Researcher: How does an antibody grip a surface where acidic side chains lie among exposed nonpolar groups and backbone available for hydrogen bonding? That is the problem at this site on a Dual OB-containing domain-containing protein from Prevotellaceae.

The target sequence is: MNTILIVSRTQMSHGVCVGGIVEETNEFIRLHTDTGGNLPTEAPYQIGDRWHMLVEPAWNARPKPHVEDRQTTAVQHLENVGMQGVANFIRQHCSITEGCITQLFNHTLQFSGPHFLTGSVGKDHVPDHSVAFWVADKDLMKHDNSFQGKPGVYYLYGSYRIKYVGFQTPLDCIPQGTVLRMSLANWWKKGDSDEERCYLQLSGWYV

The starting antibody Fv is: VH: QVQLVQSGAEVKKPGASVKVSCKAFGYTFTSYLIHWVRQAPGQGLEWVGWIIISSDYTNYAQKFQGRVTMTRDTSISTAYMELSRLRSDDTAVYYCARGGRHLLPLDIWGQGTMVTVSS VL: DIQMTQSPSSVSASVGDRVTIACRASESIRKFLNWYQQRPGKAPQLLIYAASRLHSGVPSRFSGSGSGTDFTLTINSLQPEDFATYYCQQSKKLPTTFGGGTKLEIK

Modeller: It has to cover nonpolar surface while giving partners to the polar groups it takes out of water. All structures and binding outcomes here are computed predictions, not measurements. HC and LC mark the antibody's heavy and light chains, each numbered sequentially, and residues without a prefix are the target's. Each candidate is made from and compared with the template, the best design so far.

Researcher: What does LC Thr96→Trp do in CDR-L3?

Modeller: The threonine has no lasting contact with the target. The substitution is predicted to strengthen binding and enters the template. Tryptophan makes no steady contact either, but HC Ser31 gains a hydrogen bond to Asp34, as does the LC Leu94 backbone to Gln76. HC Arg101 loses its salt bridge to Asp34, and LC Lys93 its packing against Gln76. The benefit may be indirect, through the positioning of neighbouring loops.

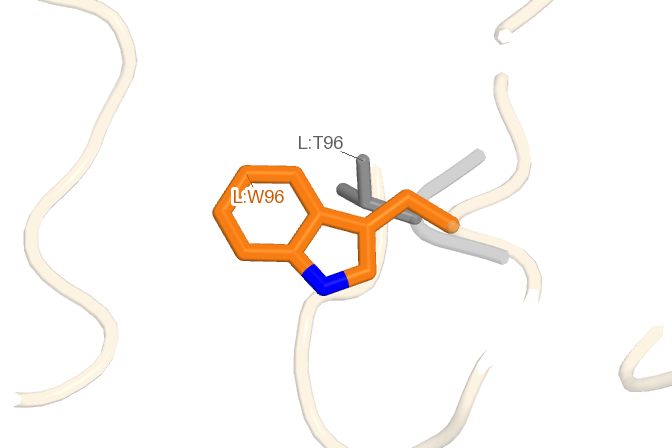
LC Thr96→Trp, old side chain gray and new orange, with no target residue (blue in other close-ups) near enough to draw. Only one of the repeated predictions is pictured each time, with dashes for its possible hydrogen bonds; only those that persist from model to model count as bonds in the text.

Researcher: And HC Arg101→His/LC Leu94→Ser?

Modeller: The CDR-H3 arginine forms a salt bridge with Glu56, lies against Asp34, hydrogen-bonds to Thr73 and pairs backbones with Ala74. The CDR-L3 leucine covers Val75 while its backbone bonds to Gln76. This candidate is far less likely to bind, by the model, and is set aside. It cannot be placed reliably on the target, so its contacts are unknown. Histidine's shorter reach and weaker charge, or serine's lack of nonpolar bulk, could be responsible.

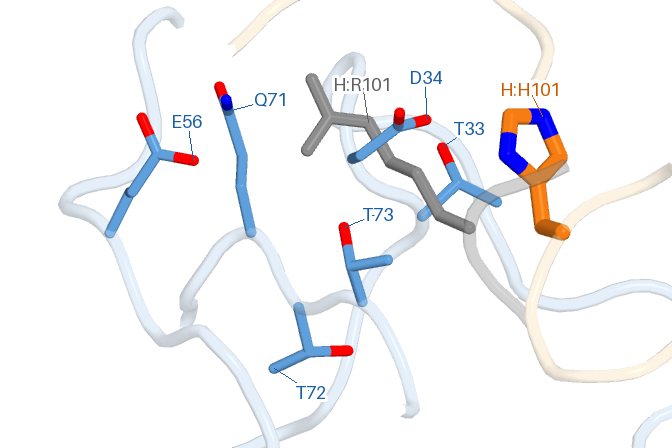
HC Arg101→His, with target Asp34, Glu56, Gln71 and Thr73.

Researcher: How about LC Arg53→Asn?

Modeller: This CDR-L2 arginine rests against Glu42. Replacing it is predicted to weaken binding, so it stays. Asparagine makes no persistent contact, although LC Arg30 picks up His77. A long, positive side chain probably suits the acidic neighbour better than a short, neutral one.

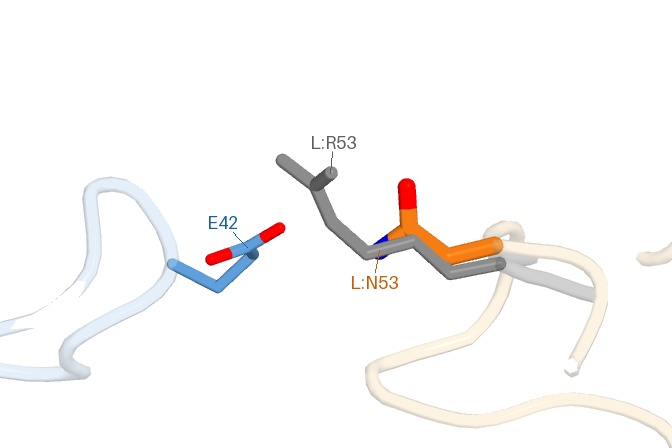
LC Arg53→Asn, with target Glu42.

Researcher: What happens with HC Ser54→Phe/LC Lys31→Asn?

Modeller: The CDR-H2 serine hydrogen-bonds to Glu56, and the CDR-L1 lysine has no regular target partner. By the model, this candidate is more likely to bind, and both substitutions are carried forward. Phenylalanine lies against Glu56, while asparagine remains unengaged. HC Arg101 gains a hydrogen bond to Gln71, LC Phe32 meets His77, and LC Lys92 bonds to the His77 backbone. Broader packing may help, but neither substitution can be credited alone.

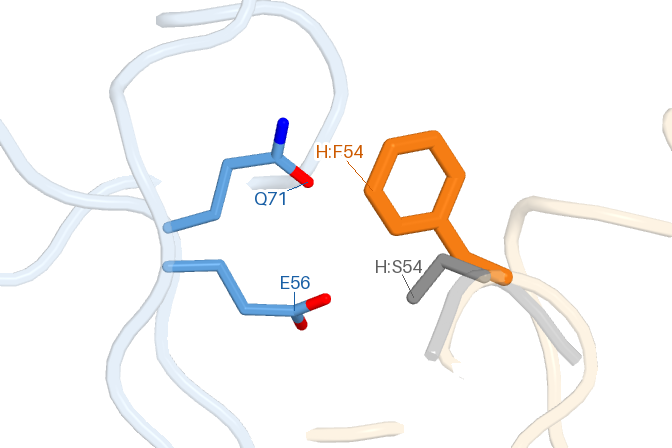
HC Ser54→Phe, with target Glu56 and Gln71.

Researcher: What about LC Leu94→Tyr?

Modeller: The leucine still touches Val75 and bonds through its backbone to Gln76. Tyrosine is predicted to weaken binding and is not kept. It retains Val75 but loses the backbone bond. HC Trp50 shifts from Val75 to Thr73, HC Phe54 shifts from Glu56 to Trp59, HC Ser55 bonds to Glu56, and HC Ser31 releases Asp34. The bulky ring seems to unsettle the fit across both chains.

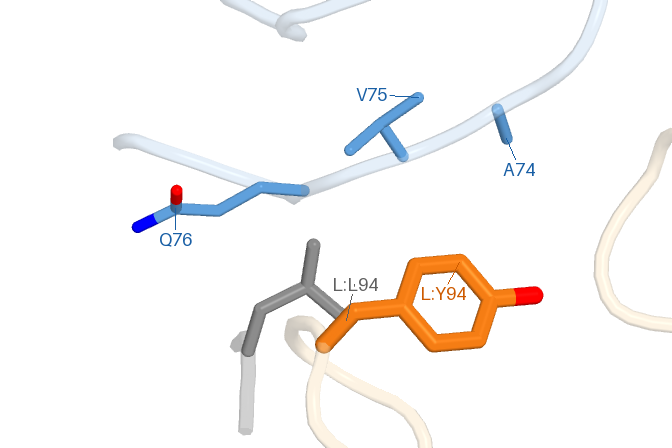
LC Leu94→Tyr, with target Ala74, Val75 and Gln76.

Researcher: How does LC Arg30→Leu/LC Lys93→Tyr fare?

Modeller: The CDR-L1 arginine forms a salt bridge with Asp49, hydrogen-bonds to Gln46 and the Pro44 backbone, and leans on His77. The CDR-L3 lysine only grazes Gln76 and His77. The model makes this candidate much less likely to bind, and the template stands. Leucine just brushes His77, and tyrosine Gln76. LC Lys92 also loses its hydrogen bonds to His77, and LC Leu94 leaves Val75. Lost polar contacts, a disturbed CDR-L3, or their combination could explain the drop.

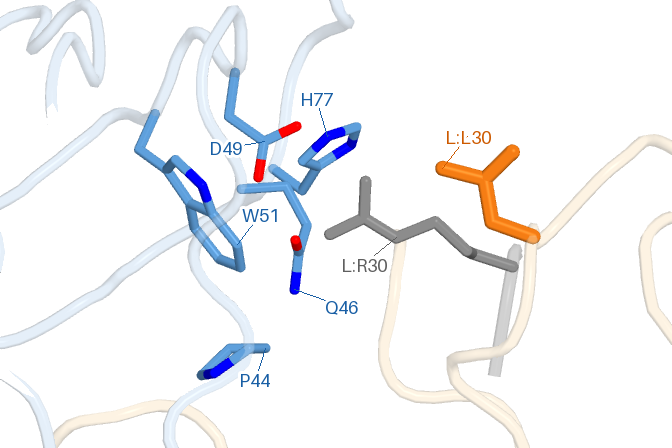
LC Arg30→Leu, with target Pro44, Gln46, Asp49 and His77.

Researcher: And HC Phe54→Leu/LC Lys92→Phe?

Modeller: HC Phe54 sits against Glu56, while the CDR-L3 lysine lies along His77 and hydrogen-bonds to its backbone. Together the substitutions are predicted to weaken binding, so neither is kept. Leucine still meets Glu56. The new phenylalanine contacts Trp51 and His77 without those bonds, and LC Phe32 loses both residues. HC Arg101 releases Gln71, though HC His102 gains Thr72 and LC Arg30 bonds to His77. The new ring may compete for surface already covered.

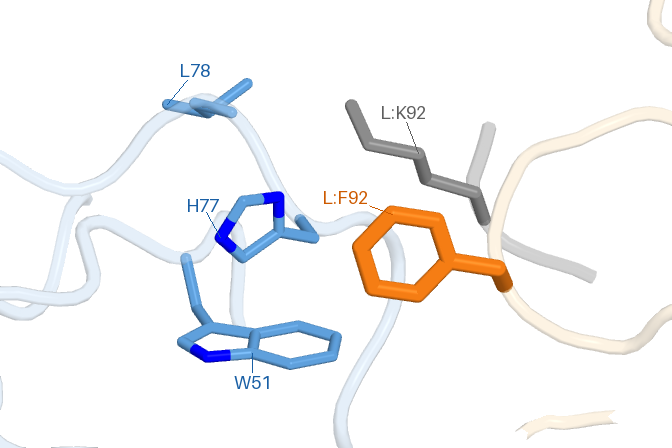
LC Lys92→Phe, with target Trp51, His77 and Leu78.

Researcher: What comes of HC Ser31→His/HC His102→Phe?

Modeller: The CDR-H1 serine hydrogen-bonds to Asp34. The CDR-H3 histidine lies against Leu39 and Tyr45, bonding to the latter. This candidate is about as likely to bind, by the model, and the template is unchanged. The new histidine rests on Asp34, and phenylalanine on Pro40 and Tyr45. HC Phe54 reaches Trp59, and HC Arg101 regains its Asp34 salt bridge. These gains plausibly offset the lost hydrogen bonds.

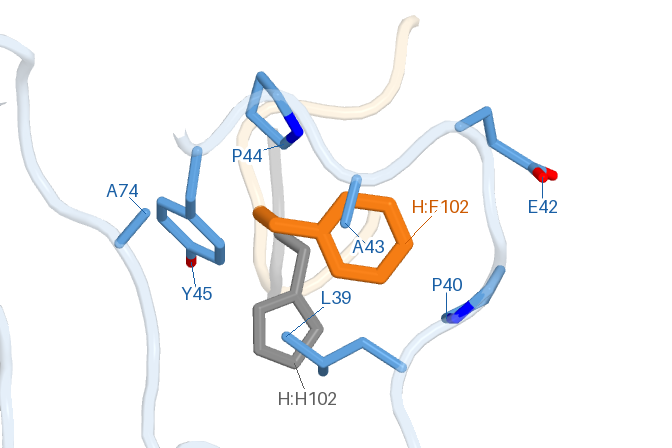
HC His102→Phe, with target Leu39, Pro40 and Tyr45.

Researcher: How about HC Phe54→Asp/HC Arg101→Leu?

Modeller: The phenylalanine rests against Glu56. The arginine hydrogen-bonds to Gln71, lies on Thr73 and pairs backbones with Ala74. The pair is predicted to weaken binding greatly, and neither substitution is kept. Aspartate places a negative charge close to Glu56. Leucine touches Asp34 and Thr73 and keeps the Ala74 backbone bond, but the Gln71 bond is gone, and LC Leu94 slips off Val75. Adding a negative charge and removing a positive one probably both suit this acidic patch poorly, though their effects cannot be separated.

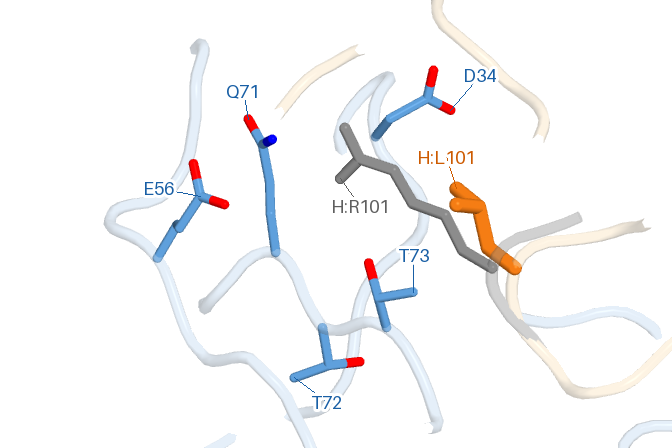
HC Arg101→Leu, with target Asp34, Glu56, Gln71 and Thr73.

Researcher: What does HC His102→Thr do?

Modeller: The histidine lies against Leu39 and Tyr45 and hydrogen-bonds to Tyr45. Predicted binding hardly changes, and histidine stays. Threonine keeps only the packing against Tyr45, which suggests that neither a ring nor the hydrogen bond is essential here.

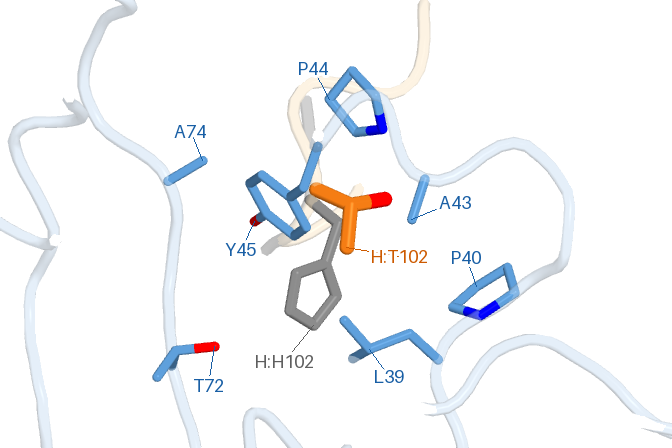
HC His102→Thr, with target Leu39, Tyr45 and Thr72.

Researcher: What about HC Pro105→Tyr?

Modeller: This CDR-H3 proline has no stable contact with the target. With tyrosine, the antibody is more likely to bind, by the model, and this becomes the template. Tyrosine finds no steady target partner either. However, HC His102 now touches Thr72 and bonds to its backbone, while HC Leu103 moves from Trp51 to Pro40. Releasing proline's backbone constraint, or adding bulk, may let the loop settle differently.

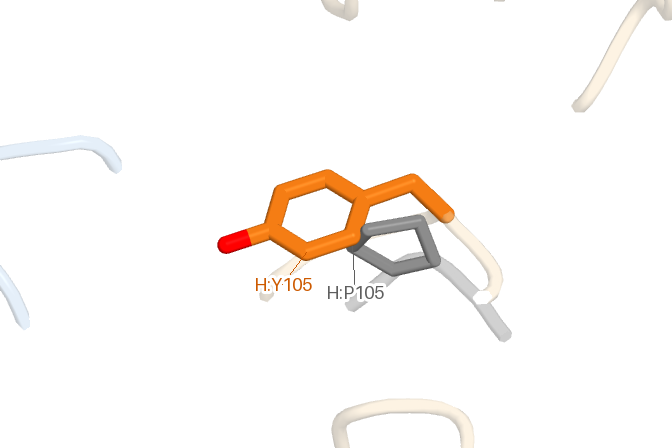
HC Pro105→Tyr, with no target residue near enough to draw.

Researcher: And HC Phe54→Leu by itself?

Modeller: The ring now lies against Glu56 and Gln71. Leucine leaves predicted binding about the same and is not adopted. It only skims Asp34 and Gln71, and HC Arg101 loses its Glu56 salt bridge and Gln71 hydrogen bond. The contacts do not explain why this costs so little, but the result points toward LC Lys92→Phe as the liability in the earlier pair.

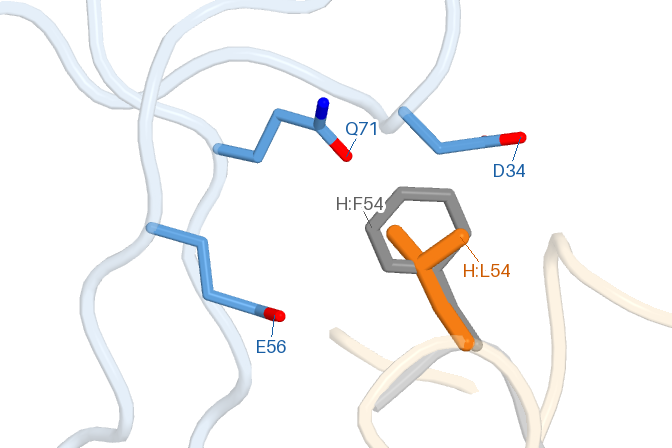
HC Phe54→Leu, with target Asp34, Glu56 and Gln71.

Researcher: How does HC Phe54→His/LC Arg30→Leu compare?

Modeller: Phenylalanine contacts Glu56 and Gln71, and arginine engages Pro44, Gln46, Asp49 and His77. The model finds binding about equally likely, so the template holds. Histidine hydrogen-bonds to Glu56, leucine scarcely reaches His77, and LC Lys92 loses a bond to the His77 backbone. Histidine may compensate, or the arginine may matter less than its contacts suggest, with the earlier drop owing more to LC Lys93→Tyr. The templates also differ.

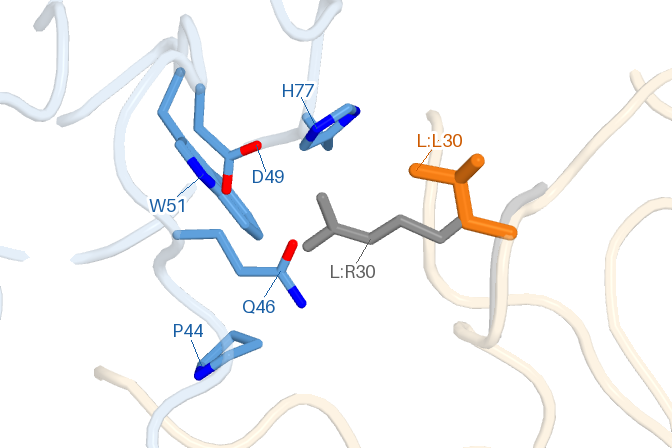
LC Arg30→Leu, with target Pro44, Gln46, Asp49 and His77.

Researcher: What about HC Thr30→Pro/LC Lys93→Thr?

Modeller: The CDR-H1 threonine grazes Asp34, and the lysine grazes Gln76. Predicted binding is essentially unchanged, and neither substitution is carried forward. Proline has no lasting contact, while the new threonine brushes Gln76 and His77. Both original side chains seem to contribute little directly.

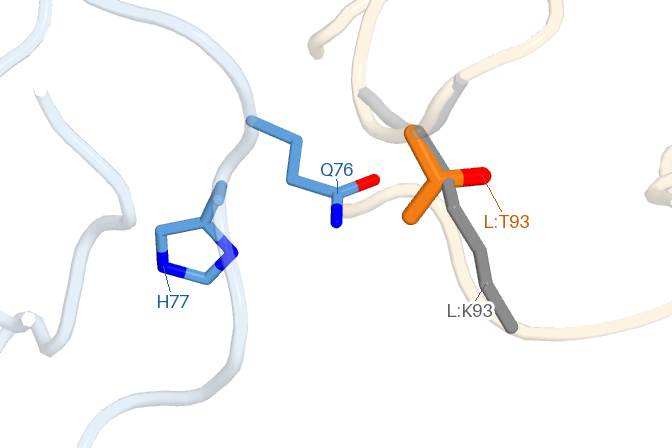
LC Lys93→Thr, with target Gln76 and His77.

Researcher: And HC Ser55→Ile?

Modeller: This CDR-H2 serine makes only glancing contact with Leu54 and Glu56. Isoleucine is predicted to leave binding much as it is, so serine stays. The new side chain rests against Glu56, where nonpolar bulk beside a charged group probably earns little.

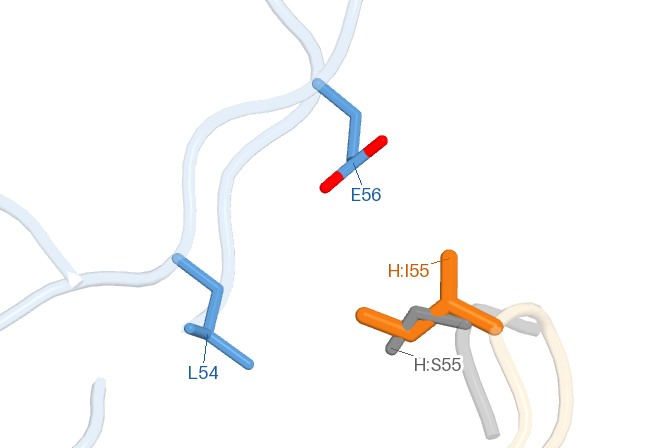
HC Ser55→Ile, with target Leu54 and Glu56.

Researcher: Which design comes out best overall?

Modeller: The one carrying HC Ser54→Phe/HC Pro105→Tyr/LC Lys31→Asn/LC Thr96→Trp. By the model, it is far more likely to bind than the start, and its interface is confidently predicted.

Its sequence is: VH: QVQLVQSGAEVKKPGASVKVSCKAFGYTFTSYLIHWVRQAPGQGLEWVGWIIIFSDYTNYAQKFQGRVTMTRDTSISTAYMELSRLRSDDTAVYYCARGGRHLLYLDIWGQGTMVTVSS VL: DIQMTQSPSSVSASVGDRVTIACRASESIRNFLNWYQQRPGKAPQLLIYAASRLHSGVPSRFSGSGSGTDFTLTINSLQPEDFATYYCQQSKKLPWTFGGGTKLEIK

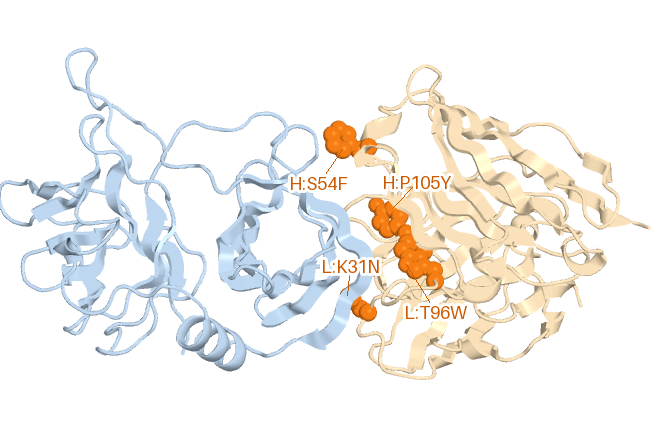
The whole final complex, target pale blue and antibody pale orange, with side chains that differ from the start as orange spheres.

Researcher: What does this target want from a binder?

Modeller: The predictions favor hydrogen bonding along the target strand from Gln71 to Leu78, with nonpolar packing alongside. They favor arginine at HC 101 near Glu56, leucine at LC 94 over Val75, lysine at LC 92 along His77, and arginine at LC 53 near Glu42, although the evidence for HC 101 and LC 92 comes from paired substitutions. HC Trp50, HC Ile52, HC Tyr57 and LC Phe32 supply packing but are untested.

HC 54 accepts phenylalanine, leucine or histidine, and HC 102 tolerates varied side chains that reach Tyr45. Aromatic residues at LC 96 and HC 105 appear to help indirectly. The predictions argue against a negative charge beside Glu56 and against aromatic rings at LC 92 to 94, though of these only the ring at LC 94 is tried alone.